The target was cytochrome c from Campylobacterales.

Target sequence: MTVVTPDGETLYKVCASCHGQKAEKEALGKSQVIAGWDKERIITAMNGYKDGTYGGIMKNIMKPQVETKTDEEIEILATYISNIK

Starting minibinder sequence: GPLGPASREMADAVYEMFAEMARTARRDRELVIVEQGLYTYRKLRRDPDLAPYAALPEVRRLVRELRRLRRRLQ

Backbone model:
Amino acid sequence: MTVVTPDGETLYKVCASCHGQKAEKEALGKSQVIAGWDKERIITAMNGYKDGTYGGIMKNIMKPQVETKTDEEIEILATYISNIK
Amino acid sequence: GPLGPASREMADAVYEMFAEMARTARRDRELVIVEQGLYTYRKLRRDPDLAPYAALPEVRRLVRELRRLRRRLQ
Repeated sequence: MTVVTPDGETLYKVCASCHGQKAEKEALGKSQVIAGWDKERIITAMNGYKDGTYGGIMKNIMKPQVETKTDEEIEILATYISNIK
Repeated sequence: GPLGPASREMADAVYEMFAEMARTARRDRELVIVEQGLYTYRKLRRDPDLAPYAALPEVRRLVRELRRLRRRLQ
């Protein structure tokens, strides 16, 4: 068995349940729509959720989604999201 | 507290999150989605501020669905 870092599409499947297939939804009716965010903004937000310093009332909902991701996975995911048309 | 205006907003958000996770897990049949949902449930149940929302009957029904999906996908 080869250890493979999942690609962005696979990593995004977890996110799509709330953010939509094209990142077009306000997650849970509370988040900003993240379609159109650049990579750096997404990375900053994800790292902020991971360390608990970002987000308002919903931060404790997002933290479990992100805290299992490595820095490499966050970069892959952010690249994927930033390139969604 | 859990029953104030912010508490209703949080209760709706927790329910909607698990409902979307369950719907997506059924549609895509991906173990990674199911496992993320169950991990999230465990974390919410262990947080004193969020545990009341995770304990809601409608949320627990969705978590049971995720567990059934896990058994079928494993």

All structures and binding effects described here were predictions, drawn from computer models of the interface rather than from measurements.

## Variant 1: K43Y

With K43Y in the binder, its affinity for the target was predicted to rise sharply. Lys43, on the binder's second helix, had rested against the target's Pro64 and formed a salt bridge with Glu67. Tyrosine gave up the charge pairing but lay against Lys63, Pro64 and Glu67 together. A flat ring suits a proline and the carbon stems of long charged residues, so broader packing probably outweighed the lost bridge.

Elsewhere, the binder's Met10, Ala13 and Gln36 gained contacts with the target's Asn60, Ile61 and Gln65, respectively. This variant became the current lead.

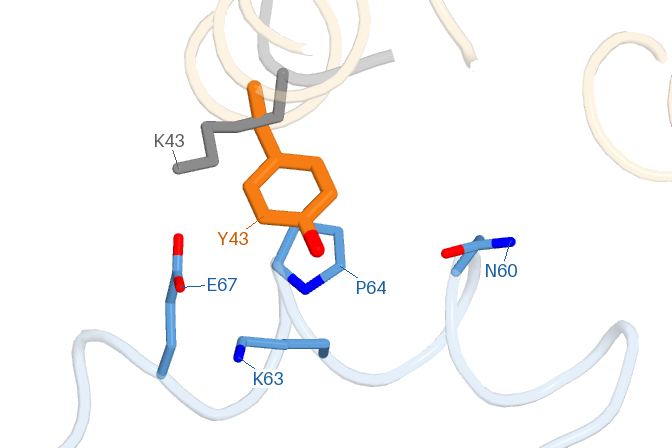
K43Y near the target's Asn60, Lys63, Pro64 and Glu67, with the old side chain in gray, the new one in orange and target residues in blue. Throughout, dashed lines are the polar contacts of just the one model drawn; only those that persist from model to model count as bonds in the text.

## Variant 2: Y39R

Under Y39R, predicted binding was much worse than for the current lead. Tyr39, a turn away from position 43, had packed against the target's Pro64, Glu67 and Thr68 and hydrogen-bonded to Glu67. Arginine could in principle pair with that glutamate, but the variant could not be placed reliably on the target. Losing the ring's fit was a plausible cause, and the mutation was dropped.

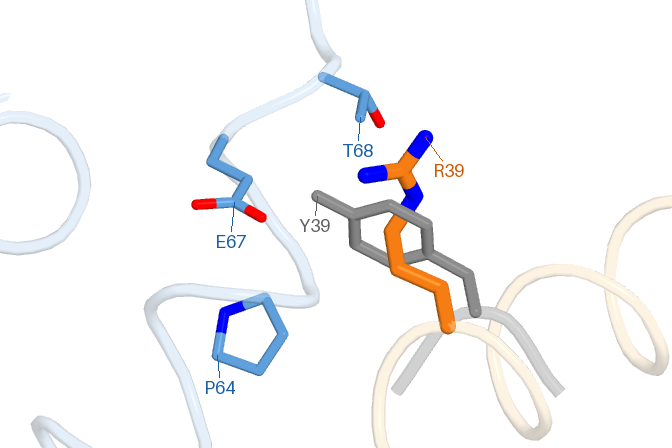
Y39R beside the target's Pro64, Glu67 and Thr68.

## Variant 3: Q36H

Predicted affinity for the Q36H variant went down steeply. Gln36, also on the second helix, had touched the target's Val14 and Gln65, with hydrogen bonds to Gln65 and the backbone of Pro64. Histidine kept all of this except the backbone bond.

The binder's Val32 and Ile33 also came away from the target's Val14 and Lys13, and its Thr40 lost a hydrogen bond to Gln65. A rigid ring apparently could not match the reach of glutamine's flexible amide without disturbing its neighbors. Gln36 stayed.

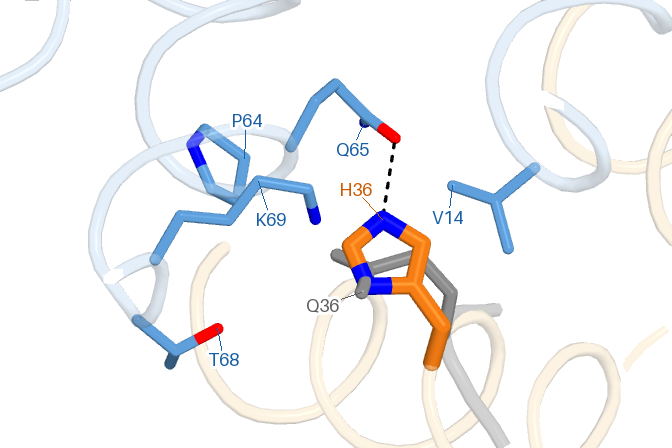
Q36H among the target's Val14, Pro64, Gln65, Thr68 and Lys69.

## Variant 4: E16L and Y43E

When the binder carried E16L and Y43E, its predicted affinity fell heavily. Glu16, on the first helix, had only grazed the target's Leu28, whereas Tyr43 had covered Lys63, Pro64 and Glu67. The models gave no dependable arrangement for the new complex. Removing the ring and putting a negative charge near the target's Glu67 seemed the likelier problem, although the two mutations were not separated. Neither was kept.

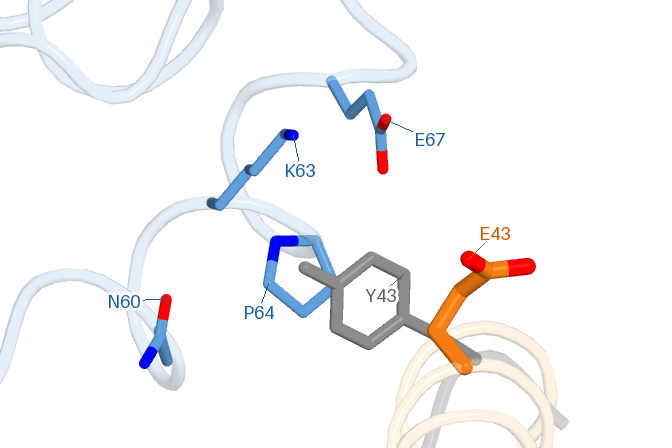
Y43E with the target's Asn60, Lys63, Pro64 and Glu67.

## Variant 5: D28A

Under D28A, modelled binding was worse. Asp28, at the end of the first helix, had brushed the target's Gln21, and alanine made no lasting contact. The binder's Ala13 and Val32 also lost their packing against the target's Ile61 and Val14. Aspartate often stabilizes helix ends and turns, so it may have helped position the helices, though its own faint contact explained little. The current lead stood.

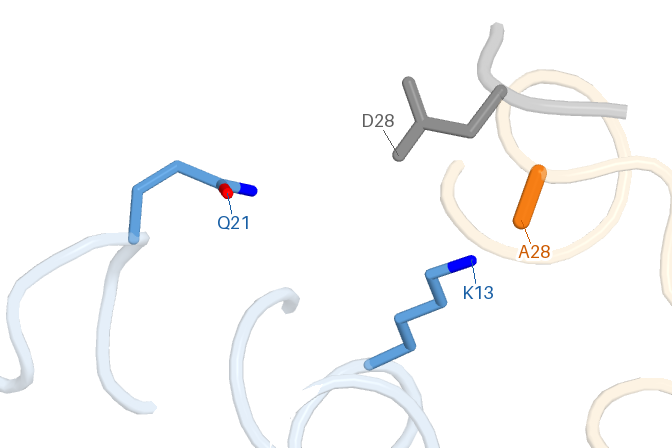
D28A with the target's Lys13 and Gln21.

## Variant 6: L44N

Predicted affinity for the L44N variant dropped a long way. Leu44, on the second helix, had made only glancing contact with the target's Asn60, yet with asparagine there the binding geometry became uncertain. So small a contact could not account for the result. Leucine may have supported the binder's own hydrophobic packing, a job that suits a small polar amide poorly. It was retained.

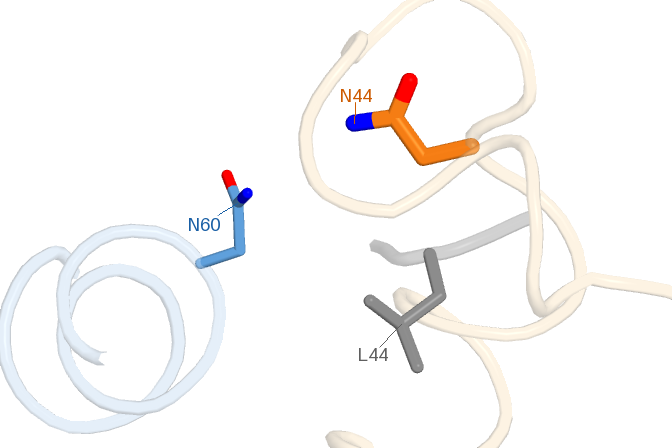
L44N near the target's Asn60, with the variant laid onto the earlier design's pose.

## Variant 7: E16T and E30D

With E16T and E30D, the binder's affinity was predicted to fall. Thr16 packed against the target's Leu28 more than glutamate had. In the loop between the first two helices, however, Glu30 had formed a salt bridge with the target's Lys13, which the shorter aspartate scarcely reached.

The binder's Asp12 gained a salt bridge with the target's Lys30, while its Met10 and Val32 lost contact with Asn60 and Val14. The losses evidently outweighed the gains, though neither mutation could be blamed alone. Both were discarded.

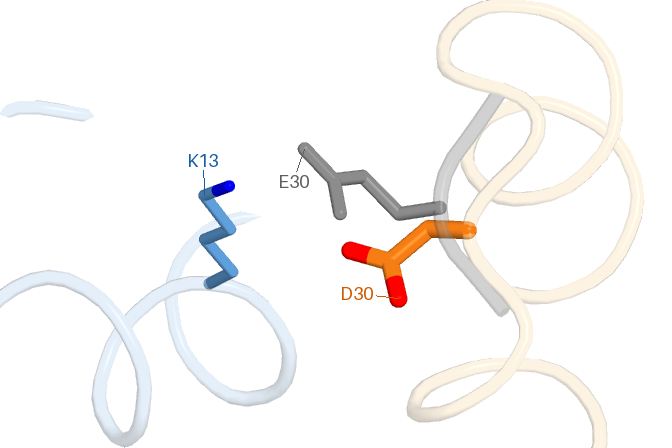
E30D beside the target's Lys13.

## Variant 8: M10L and Y43T

Under M10L and Y43T, predicted binding was far worse. Met10, on the first helix, had touched the target's Ile57 and Asn60, and leucine kept only Ile57. Thr43 retained Pro64 but lacked the tyrosine's reach to Lys63 and Glu67. The binder's Ile33 and Gln36 also lost packing against the target's Lys13 and Gln65. The result fitted a need for a broad side chain at position 43, although M10L may have contributed. The current lead was unchanged.

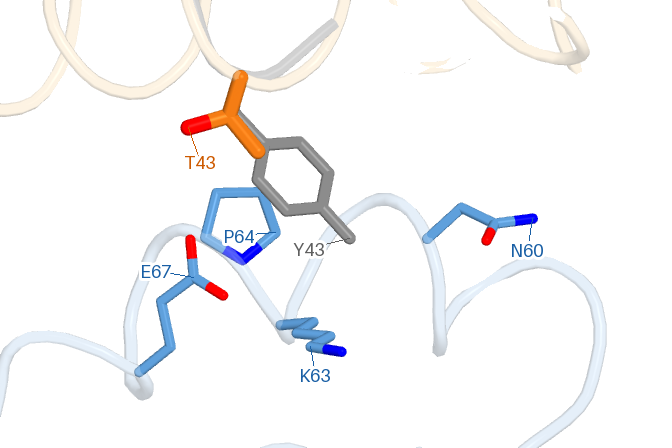
Y43T with the target's Asn60, Lys63, Pro64 and Glu67.

## Variant 9: R27Q

Predicted affinity for the R27Q variant stayed about the same. Arg27, late in the first helix, had skimmed the target's Gln21, and glutamine made no persistent contact. Neither the charge nor the length of this peripheral residue seemed to matter much, and the mutation was not adopted.

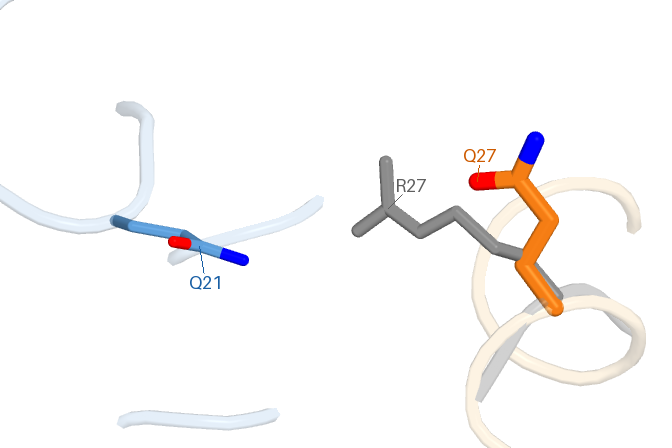
R27Q near the target's Gln21.

## Variant 10: E16H and E30D

With E16H and E30D in place, the binder's computed affinity fell. His16 only brushed the target's Ser17 and Leu28, and Asp30 again missed the salt bridge, lying loosely by Thr10 and Lys13. The binder's Met10 and Val32 lost contact with the target's Asn60 and Val14, and its Thr24 lost a hydrogen bond to Ser17.

Both E30D variants had now declined, which cast suspicion on the aspartate, but both had also replaced Glu16. This pair was set aside too.

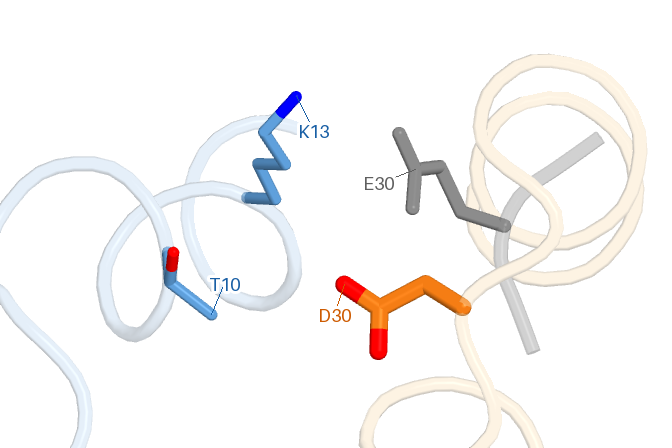
E30D with the target's Thr10 and Lys13.

## Variant 11: A13T and V14I

Under A13T and V14I, predicted binding was better. Both mutations added a little bulk to the first helix. Thr13 touched the same target residues as alanine had (Lys30, Ile57 and Ile61), and Ile14, like valine, only just reached Ile61. The binder's Glu9 gained packing against the target's Lys30, while Met10 lost Asn60.

The larger side chains may have filled the space by the target's isoleucines more snugly, but the contacts did not settle this or show which mutation mattered. Both went into the current lead.

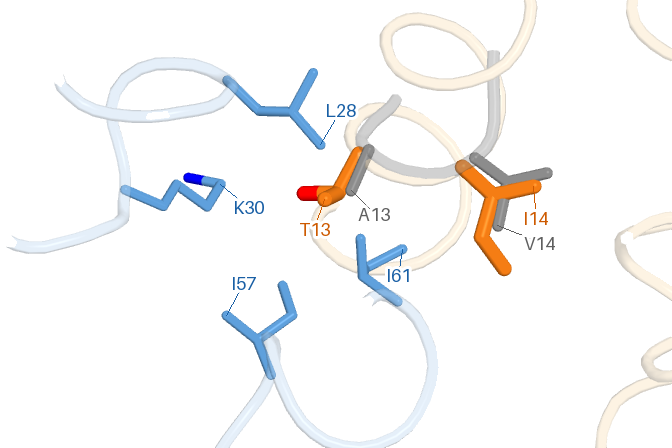
A13T and V14I facing the target's Leu28, Lys30, Ile57 and Ile61.

## Variant 12: E58R

Predicted affinity for the E58R variant was essentially unchanged. Position 58 lay on the binder's fourth helix, where neither glutamate nor arginine held any contact with the target. That distance probably made the charge reversal harmless, and the current lead kept its glutamate.

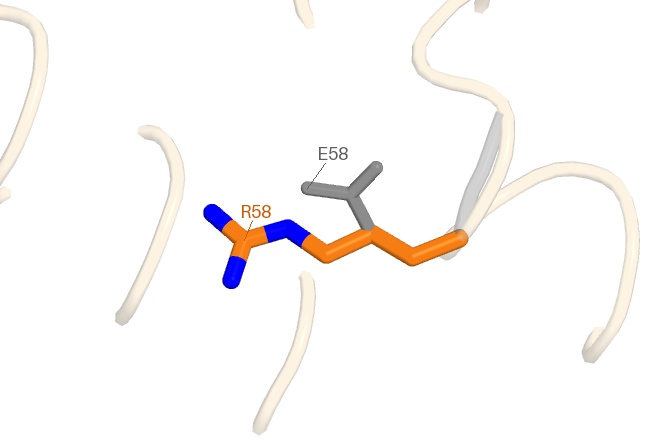
E58R, with no target residue close enough to be drawn.

## Variant 13: E20K and Y39L

When the binder carried E20K and Y39L, its predicted affinity fell sharply. Glu20, on the first helix, had lightly touched the target's Ser17, Cys18 and Leu28, and lysine packed more closely on the latter two. Leu39 kept Thr68 but lost the tyrosine's packing on Pro64 and Glu67, along with the hydrogen bond to Glu67.

Together with Y39R, this suggested that the site wanted tyrosine's ring and hydroxyl, although an effect of E20K could not be excluded. Neither mutation was carried forward.

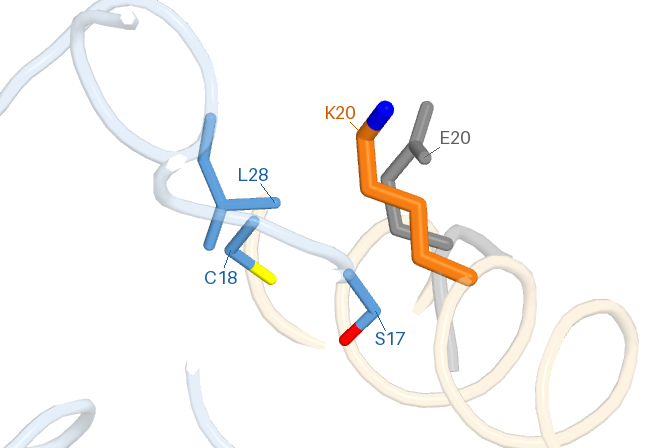
E20K with the target's Ser17, Cys18 and Leu28.

## Variant 14: L50T

Under L50T, modelled binding was worse. Leu50, on the third helix, had packed against the target's Asn60, and threonine did too, so no lost partner explained the decline. The smaller, more polar residue may have buried less surface or steadied its helix less well. Leu50 remained.

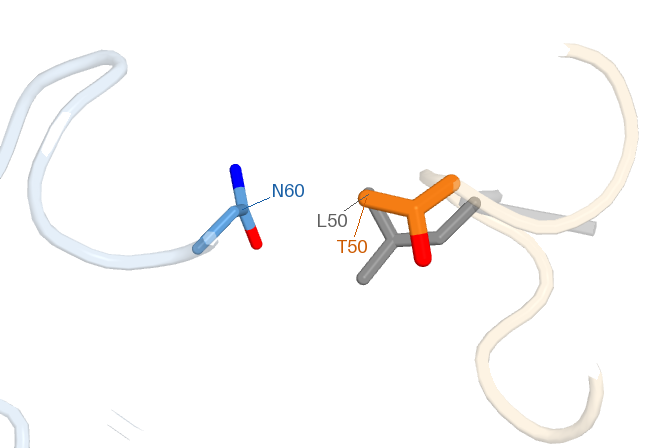
L50T beside the target's Asn60.

## Variant 15: D28S and E30W

Predicted affinity for the variant with D28S and E30W went down markedly. Ser28 lost the aspartate's faint contact with the target's Gln21. Trp30 left Lys13 and its salt bridge, settling on the target's Pro6 and Thr10 instead. The binder's Thr13, Thr24 and Gln36 lost packing against the target's Ile57, Ser17 and Val14, respectively.

The bulky ring may have shifted the whole binder, but replacing Asp28 had already been unfavorable on its own. Both mutations were dropped.

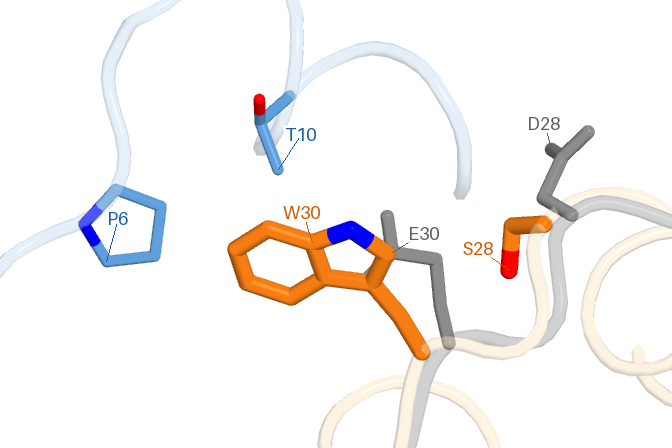
E30W and D28S with the target's Pro6 and Thr10, the old binder laid onto the new pose.

## Variant 16: M10Q

With M10Q, the binder's affinity was predicted to rise. Met10 had simply packed against the target's Ile57. Glutamine, similar in length, kept that packing and added a hydrogen bond to the backbone of Ile57, which neither methionine nor leucine could offer through its side chain. This bond probably drove the gain, even though the binder's Glu9 lost a salt bridge with the target's Lys30. The variant became the current lead.

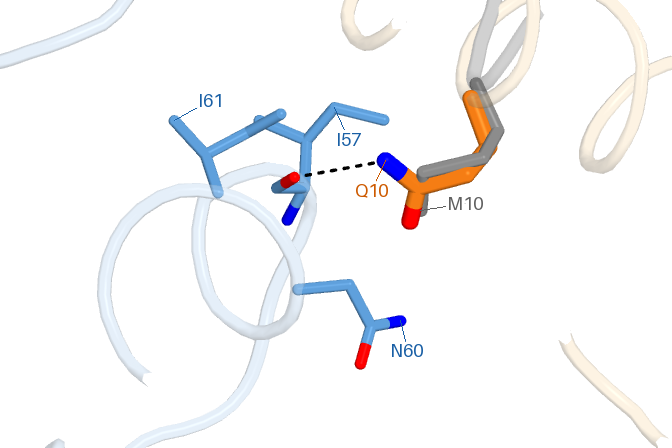
M10Q with the target's Ile57, Asn60 and Ile61.

## Variant 17: E30S and V32I

Under E30S and V32I, predicted binding was largely unaffected. Ser30 gave up the salt bridge with the target's Lys13 and found no stable partner. Val32, early in the second helix, had packed on Lys13 and Val14, whereas isoleucine merely grazed Thr10. The contacts did not explain why these losses cost so little, but the result suggested that the salt bridge was dispensable here. The current lead was kept.

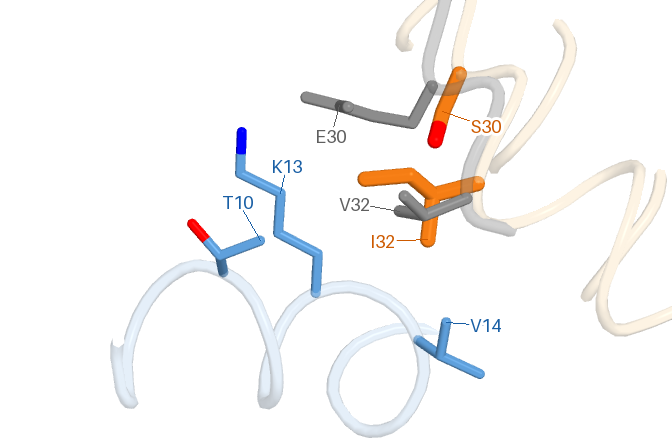
V32I and E30S near the target's Thr10, Lys13 and Val14.

## What the predictions favored

The best design overall was variant 16, which combined M10Q, A13T, V14I and K43Y. It had a confidently modelled interface and far better predicted binding than the starting design.

Final sequence: GPLGPASREQADTIYEMFAEMARTARRDRELVIVEQGLYTYRYLRRDPDLAPYAALPEVRRLVRELRRLRRRLQ

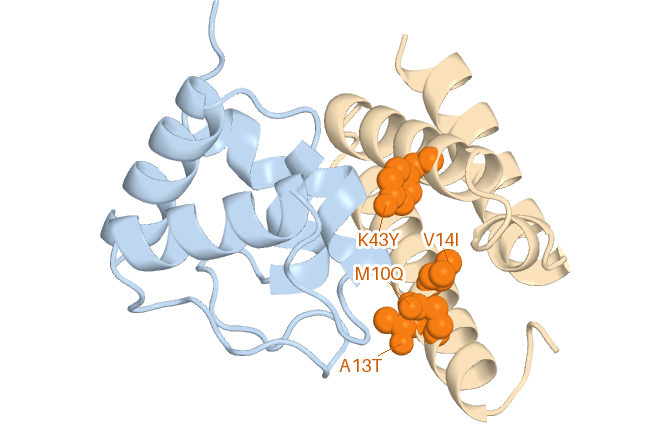
The final complex, with the target in pale blue, the binder in pale orange and side chains that differ from the start as orange spheres.

The predictions favored tyrosines at binder positions 39 and 43, spread over the target's surface around Pro64 and Glu67. Charged or smaller replacements fared poorly, though several came with a second mutation. Beside them, position 36 did better with glutamine than histidine, and together with Thr40 it supplied hydrogen bonds around the target's Pro64 and Gln65.

On the first helix, the models preferred an amide at position 10 that could reach the target's Ile57 backbone, and the slightly larger Thr13 and Ile14, as a pair, near Ile61. The binder's Met17, Glu20 and Thr24 extended this face to the target's Ile61, Leu28 and Ser17.

The predictions also argued for keeping the binder's Leu44, Leu50 and Asp28, despite their modest contacts, and against variants with aspartate or tryptophan at position 30. Positions 27 and 58 tolerated the changes tried. Overall, close packing and hydrogen bonds to the target's backbone appeared to count for more than any single salt bridge.